# A minibinder on the strands of a xyloglucanase

The surface this binder covers is a set of β-strands and loops near the C-terminal end of its target, a xyloglucanase from Actinomycetes. Nonpolar side chains lie along the strands, with arginines and aspartates around them.

Target sequence: MPAGARVESDRVAARTVYAFAAGTFYVSTDGGASFTAAATGLPAEGDVRFQAVPGIAGDVWLAGGKTGLAYGMWRSTDGGATFARLRGVDEADNVGFGKAAPGRAYPAVFSSAKVRGVRGVFRSDDAGRRWVRVNDDRHQWAWTGAAITGDPRVHGRVYVGTNGRGIIVGDLH

Starting binder, 63 residues: VLFSFEDLNGTYSGAEFDEETGYLYFVYVYDDGSKEVRAYKVDEDGNFISTDSRDEVERIDLR

The two are predicted to dock like this:
């Protein structure tokens, strides 16, 4: 595993740790003492971030890449052994989770993304099948970085760390 | 759309919300590569009760 790999723990399985570097996803099952290459073919260039889903073992979302190369959003439901690219997400710069919509068990998923040609901040309430743009054109956050999370207490509330604009707090009204 | 660069001396690198405590955490990475965690107590209405005074907070209504 290369030096400087990004590392995150699974949110349920105590000894499972994930890492990513240069297009390769790595998995440890010994608490981070050793890592095995598990998945390849992910973006090798550009900024890439991944997050394990709170409360669900082996569910991992990955976002990032570089214009002109692999760029988008991927999800694993098997502990990082395989990833599937989300159709319709052309580019994604981050991924975060928040409270599930009323009547849903799966967390809301937030991303600063380009979805079917439209750049914005998006929410999915159905694990990435459909995306709703949550910002309007007056709040164009194409400059958002990697820092995004939903509020686990309130559906639709999202926090975004920006480059030069401070912190954005978005709420449904 | 153009952003103002006032007070820009780093970027937010990651975020997490701790539901148990009501604290929002950002990892902030300075231009020299040093890092810190900025922590904010956020009430049930989304108001920042305790904040690092170096951050501006903008609230918006979403769709």
């Amino acid at each position: 595993m290369p030096a400087g790999a990004r590392v995150e723990s699974d949110r349920v399985a105590a000894r499972t740790v994930y890492a990513f570097a240069a297009g390769t996803f790595y998995v440890s099952t010994d608490g981070g003492a050793s890592f095995t290459a598990a998945a390849t073919g992910l973006p090798a260039e550009g900024d890439v971030r991944f997050q394990a889903v709170p409360g669900i073992a082996g569910d991992v979302w990955l976002a990032g890449g570089k214009t002109g190369l692999a760029y988008g959003m991927w999800r694993s439901t098997d502990g990082g052994a395989t990833f599937a690219r989300l159709r319709g997400v052309d580019e994604a710069d981050n991924v975060g989770f928040g409270k599930a919509a009323p009547g849903r068990a799966y967390p809301a998923v937030f991303s600063s993304a380009k979805v079917r040609g439209v750049r914005g901040v998006f929410r999915s309430d159905d694990a990435g099948r459909r995306w709703v743009r949550v910002n309007d054109d007056r709040h164009q956050w194409a400059w958002t970085g990697a820092a995004i999370t939903g509020d686990p207490r309130v559906h639709g509330r999202v926090y975004v760390g920006t480059n030069g604009r401070g912190i954005i707090v978005g709420d449904l009204h | 759309v153009l952003f103002s660069f006032e007070d820009l001396n780093g970027t937010y690198s990651g975020a997490e919300f701790d539901e148990e405590t009501g604290y929002l955490y950002f990892v902030y990475v300075y231009d020299d590569g040093s890092k810190e965690v900025r922590a904010y107590k956020v009430d049930e209405d989304g108001n920042f009760i305790s904040t690092d005074s170096r951050d501006e907070v903008e609230r918006i209504d979403l769709r």

The binder's fifth strand pairs with the target backbone from Ile167 to Asp171, while its other strands lay side chains over the target's Ala147, Tyr159 and Ile167. All structures here are computed, and every verdict on binding comes from interface calculations rather than experiment. Each mutant is built on and compared with the baseline, the best design so far. Replacements are always in the binder.

## The aromatic face of the binder

Changing phenylalanine 17 to lysine and arginine 63 to methionine is expected to give a much weaker binder. Phe17, on the first strand, lies against the target's Asp151, Pro152, Arg153 and Tyr159. Lysine forms a salt bridge with Asp151 but loses Arg153, while the terminal Met63 keeps its backbone bond to target Val134. An ion pair may be a poor substitute for the ring, though either replacement could be responsible.

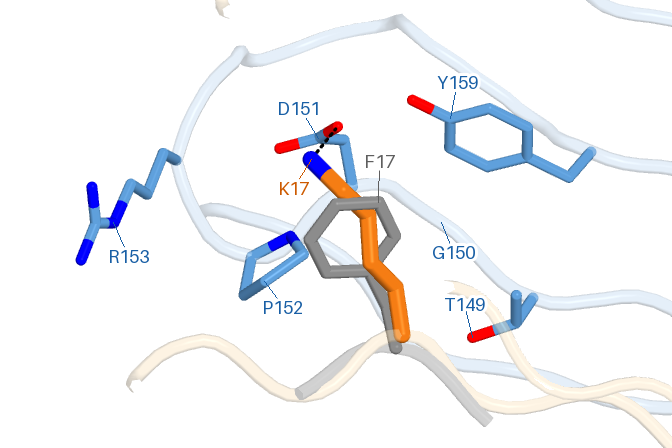
Phenylalanine 17 to lysine near Asp151, Pro152 and Tyr159, with the old side chain gray, the new one orange and target residues blue. These views use one predicted model apiece and draw its polar contacts as dashes; only those that persist from model to model count as bonds in the text.

With tyrosine 12 to leucine and phenylalanine 48 to tryptophan, we expect a weaker binder. Tyr12 spans the target's Gly161, Thr162, Gly166 and Ile167, whereas leucine reaches only Gly161. Trp48, on the fourth strand, keeps the old partners, so lost coverage at position 12 is a plausible cause.

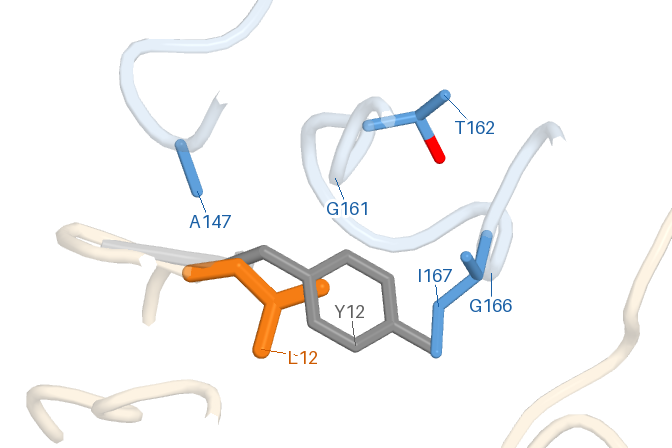
Tyrosine 12 to leucine beside target Gly161, Thr162, Gly166 and Ile167.

Tyrosine 40 to valine, paired with aspartate 61 to lysine, is also expected to make a weaker binder. Tyr40 rests on target Ile167 and Asp61 on target His173. Neither new side chain holds a lasting contact, so both losses may matter.

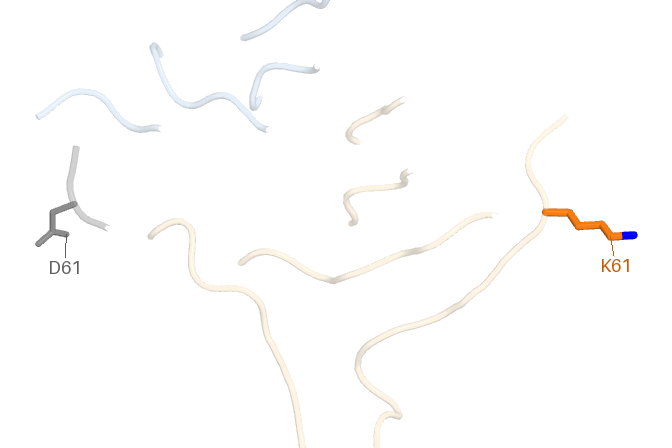
Aspartate 61 to lysine, with the old binder overlaid on the new pose and no target residue near enough to draw.

## The first strand and the hydrophobic center

The mutant carrying glycine 14 to serine and glutamate 56 to lysine is expected to be a stronger binder. Serine only grazes target Ala147, as glycine does, and loop residue 56 keeps its backbone bond to target Ile167. The contacts leave the gain unexplained. Both replacements enter the baseline.

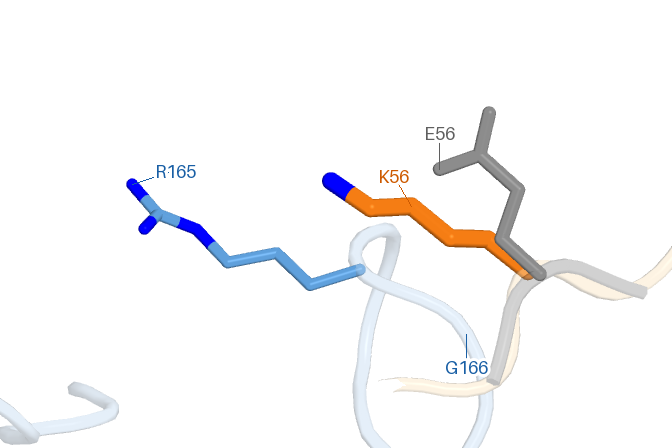
Glutamate 56 to lysine near target Arg165 and Gly166.

A stronger binder is again expected from serine 13 to aspartate with phenylalanine 48 to leucine. Asp13 retains the backbone hydrogen bond to target Arg49 and adds salt bridges to target Arg6 and Arg49. Leu48 covers the same target patch as the ring: Tyr159, Ile167 and Val169. Charge pairing is the likelier explanation, though it is not isolated. Both replacements are carried forward.

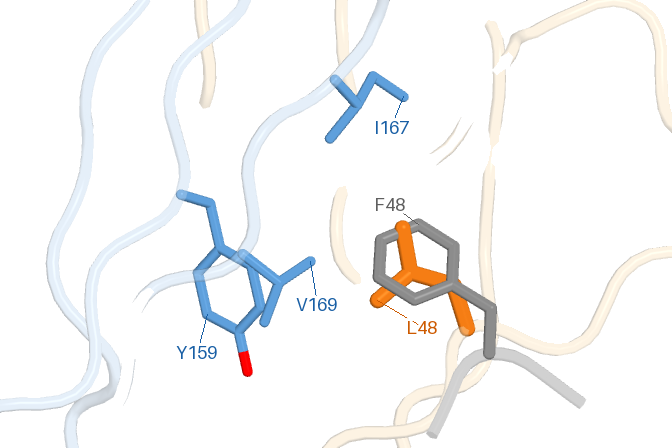
Phenylalanine 48 to leucine against target Tyr159, Ile167 and Val169.

Glycine 22 to alanine and serine 50 to aspartate leave the expected strength about the same. Position 22 only skims target Arg153, and loop position 50 stays off the target. The baseline stands.

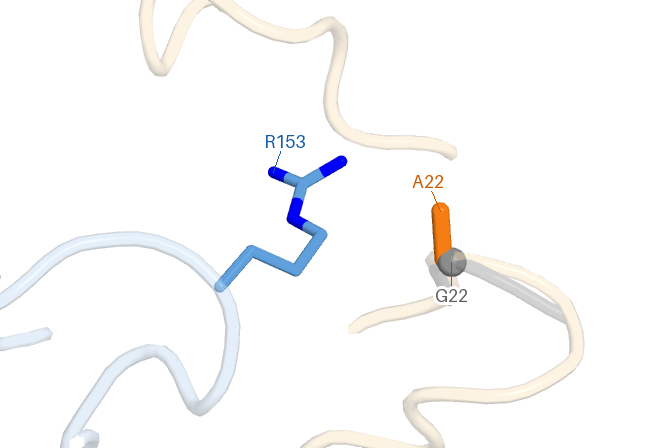
Glycine 22 to alanine near target Arg153.

When aspartate 13 goes to asparagine and phenylalanine 17 to aspartate, the expected result is a much weaker binder. Neutral Asn13 hydrogen-bonds to target Arg49 but forms no salt bridges. Asp17 pairs with target Arg153, yet leaves Tyr159 and sits near the like charge of Asp151. Lost packing and poorer charge matching probably combine.

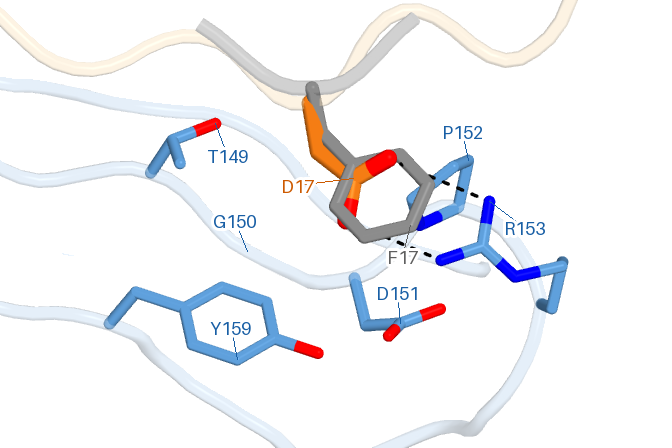
Phenylalanine 17 to aspartate among target Asp151, Pro152, Arg153 and Tyr159.

## The paired strand and its neighbors

Tyrosine 40 to phenylalanine with arginine 59 to serine is expected to bind about as well as the baseline, and is not kept. Phe40 still meets target Ile167, suggesting that the hydroxyl is dispensable. Ser59 gives up a salt bridge to target Asp171 but also removes a positive charge near target Arg157, effects that may cancel.

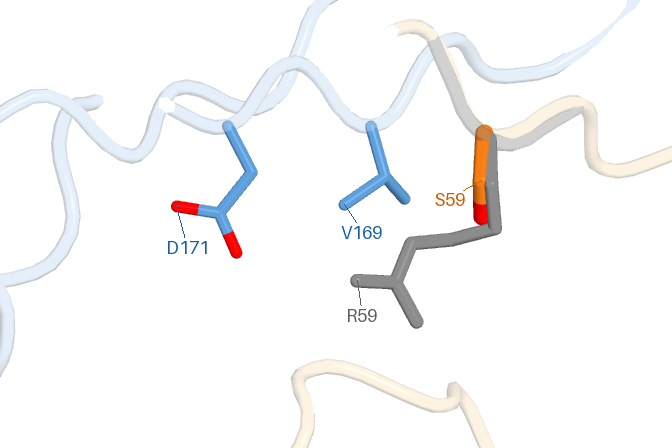
Arginine 59 to serine beside target Val169 and Asp171.

Little change is expected from phenylalanine 26 to leucine plus isoleucine 60 to valine, so the baseline stays. Leu26, on the second strand, retains target Ile167 but loses Ala147, Val160 and Gly161, apparently at little cost. Val60 preserves both the backbone pairing and the contact with target His139 and Trp141.

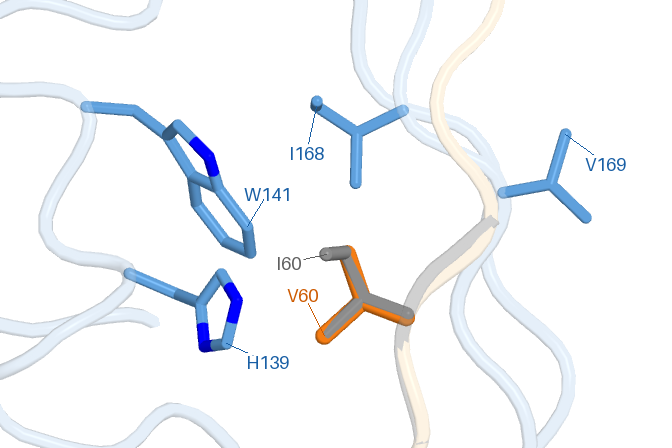
Isoleucine 60 to valine against target His139 and Trp141.

Lysine 56 to arginine and isoleucine 60 to tyrosine likewise yield a binder of similar expected strength, and neither is adopted. Arg56 keeps the charge and the backbone bond. Tyr60 adds contact with target Ile168 and a hydrogen bond to target Arg165, without evident benefit.

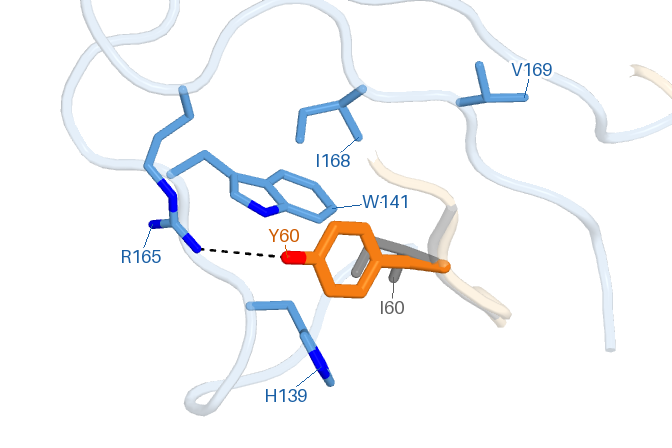
Isoleucine 60 to tyrosine among target His139, Trp141, Arg165 and Ile168.

## Side chains over the target's strands

Alanine 15 to leucine, together with phenylalanine 26 to aspartate, is expected to produce a much weaker binder. Ala15 sits on the target strand from Ala147 to Thr149, and leucine extends to Tyr159 and Val160, possibly crowding the site. Asp26 touches only target Ile167, as the tolerated Leu26 does, so placing a charge on nonpolar surface is a likelier problem than lost contact.

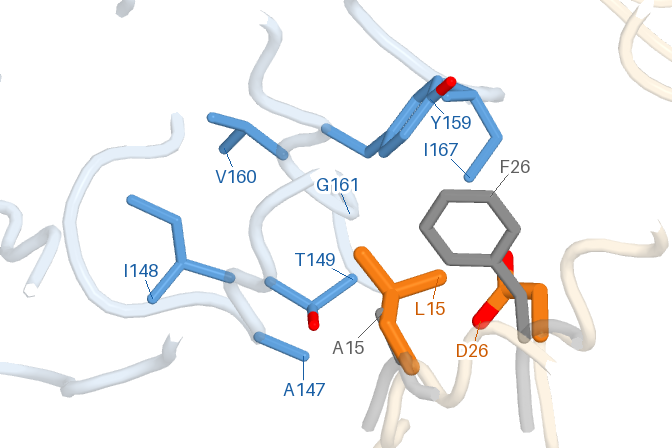
Alanine 15 to leucine and phenylalanine 26 to aspartate over target Ala147, Tyr159 and Ile167.

We expect a weaker binder from valine 42 to alanine and leucine 48 to valine. Ala42 still touches target Tyr159 and bonds through the backbone to Arg153, but Val48 falls short of target Ile167. Shortening both probably leaves the hydrophobic center underfilled.

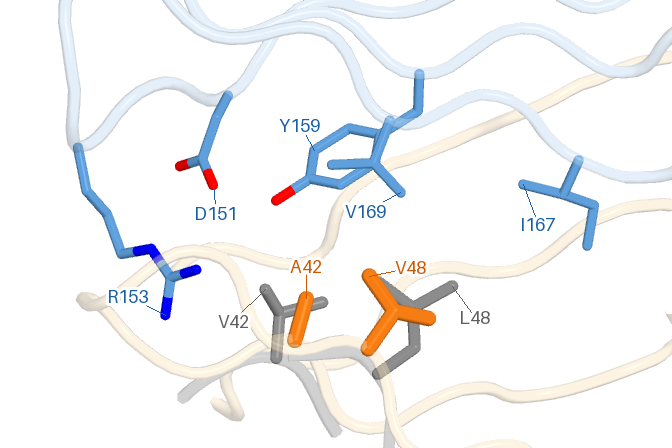
Leucine 48 to valine and valine 42 to alanine near target Tyr159, Ile167 and Val169.

The combination of serine 14 to glutamate and glycine 46 to isoleucine is expected to be a much weaker binder. Glu14 merely brushes target Arg6 and Ala147. Ile46 presses on target Arg157, Val169 and Asp171, which glycine hardly reaches, while the binder's Val42 and Asp45 lose backbone hydrogen bonds to target Arg153 and Arg157. The added bulk may displace this region.

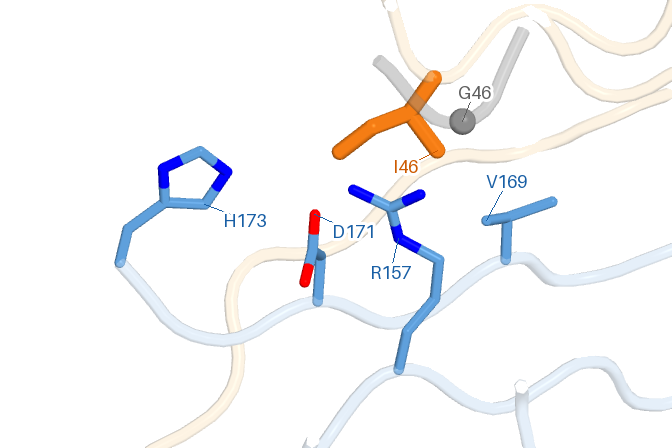
Glycine 46 to isoleucine beside target Arg157, Val169 and Asp171.

For aspartate 43 to glutamate with valine 57 to tyrosine, the expectation is a weaker binder. Position 43 stays marginal. Tyr57 settles onto target Ile167 and Val169, but the binder's Leu48 and Asp55 lose Ile167, suggesting that the ring competes with its neighbors.

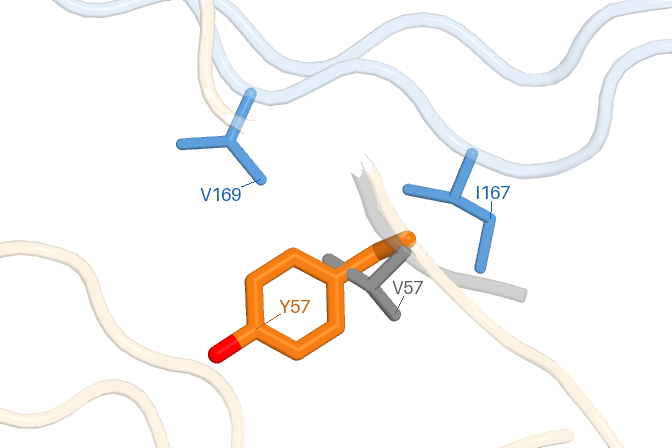
Valine 57 to tyrosine over target Ile167 and Val169.

## Loops and edges of the interface

Tyrosine 12 to glutamine and leucine 62 to tyrosine are expected to make a binder neither stronger nor weaker, and the baseline remains. Gln12 trades ring packing for hydrogen bonds to the target backbone at Asn163, Gly164 and Gly166, which a leucine side chain cannot offer. Tyr62 keeps its strand pairing and adds hydrogen bonds to target Arg123 and Gly156. Gains and losses may balance.

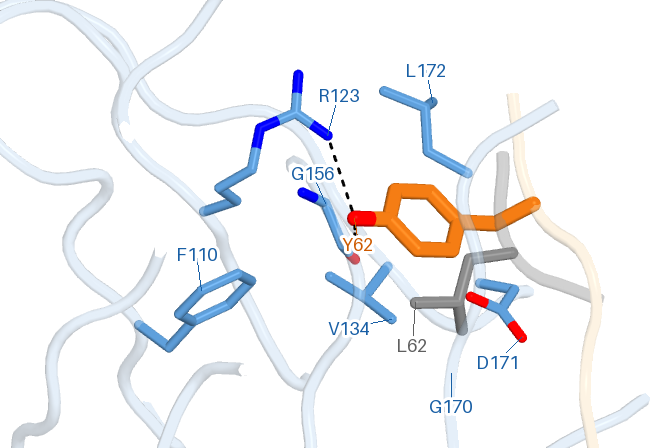
Leucine 62 to tyrosine near target Arg123, Val134 and Gly156.

Aspartate 7 to serine with glycine 46 to leucine is expected to be a weaker binder. Position 7, in the helix, lies off the interface. Leu46 leans on target Arg157, and the binder's Asp45 again loses its bond there, supporting the inference that bulk fits poorly at position 46.

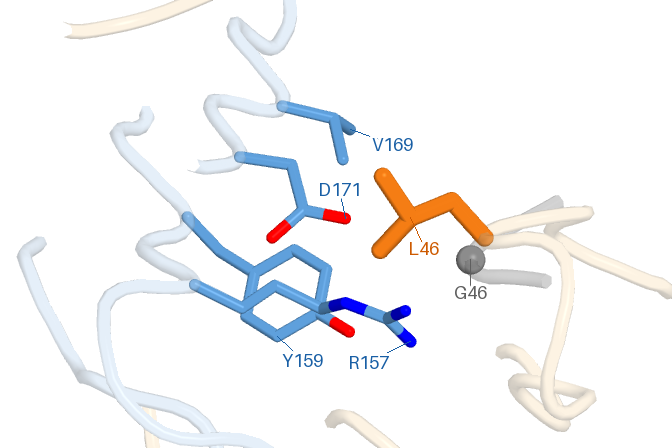
Glycine 46 to leucine near target Arg157 and Val169.

A much weaker binder is expected from leucine 48 to arginine and arginine 63 to isoleucine. Arg48 abandons the target's Tyr159, Ile167 and Val169, a nonpolar patch ill suited to a charge. Ile63, like methionine earlier, adds contact with target Asn135 and Asp136. The vacated patch is the clearer suspect, but both mutants lacking Arg63 fare badly.

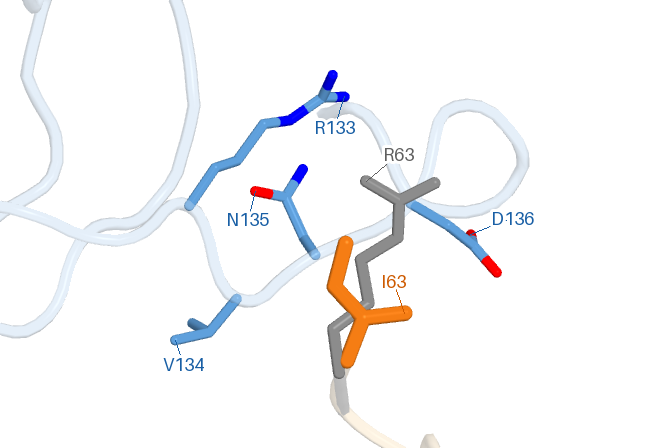
Arginine 63 to isoleucine beside target Val134, Asn135 and Asp136.

Replacing aspartate 55 with valine and lysine 56 with serine is expected to give a weaker binder. Both loop positions keep their contacts with target Ile167, so the contacts offer no clear reason.

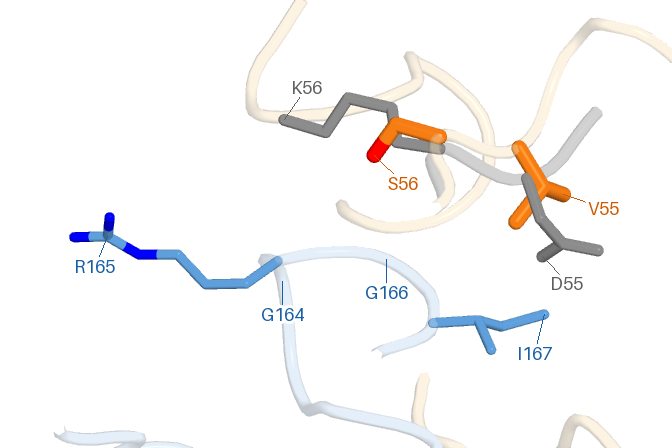
Lysine 56 to serine and aspartate 55 to valine near target Arg165, Gly166 and Ile167.

## What this surface asks of a binder

The best design carries Asp13, Ser14, Leu48 and Lys56. Its interface is predicted with confidence, and it is expected to be a much stronger binder than the starting design.

Final sequence: VLFSFEDLNGTYDSAEFDEETGYLYFVYVYDDGSKEVRAYKVDEDGNLISTDSRDKVERIDLR

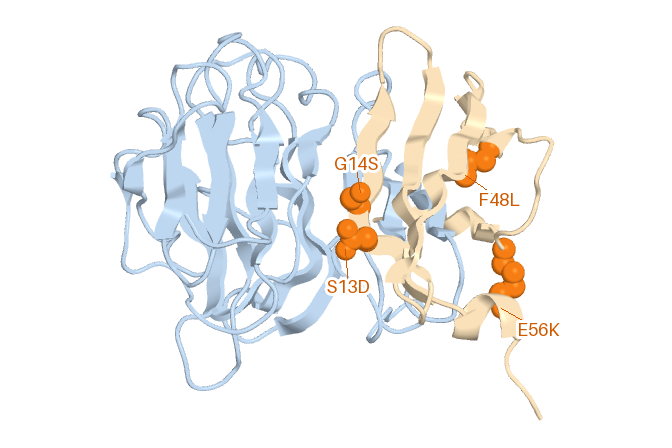
The whole final complex, with the target pale blue, the binder pale orange and side chains that differ from the start as orange spheres.

Because replacements come in pairs, preferences at single positions remain inferences. The predictions favor a binder that keeps its fifth strand paired with target Ile167 to Asp171 and covers the patch around Tyr159 with nonpolar side chains: phenylalanine at binder position 17, phenylalanine or leucine at 26, an aromatic ring at 40, valine at 42 and leucine at 48. At the edges they favor aspartate at 13, facing the target's Arg6 and Arg49, tyrosine or glutamine at 12, a positive residue at 56, and retaining Arg63. Binder positions 60 and 62 appear more accommodating.

The predictions argue against charges at binder positions 17, 26 and 48, and against bulk at 15, 46 and 57, where added contact comes with weaker expected binding.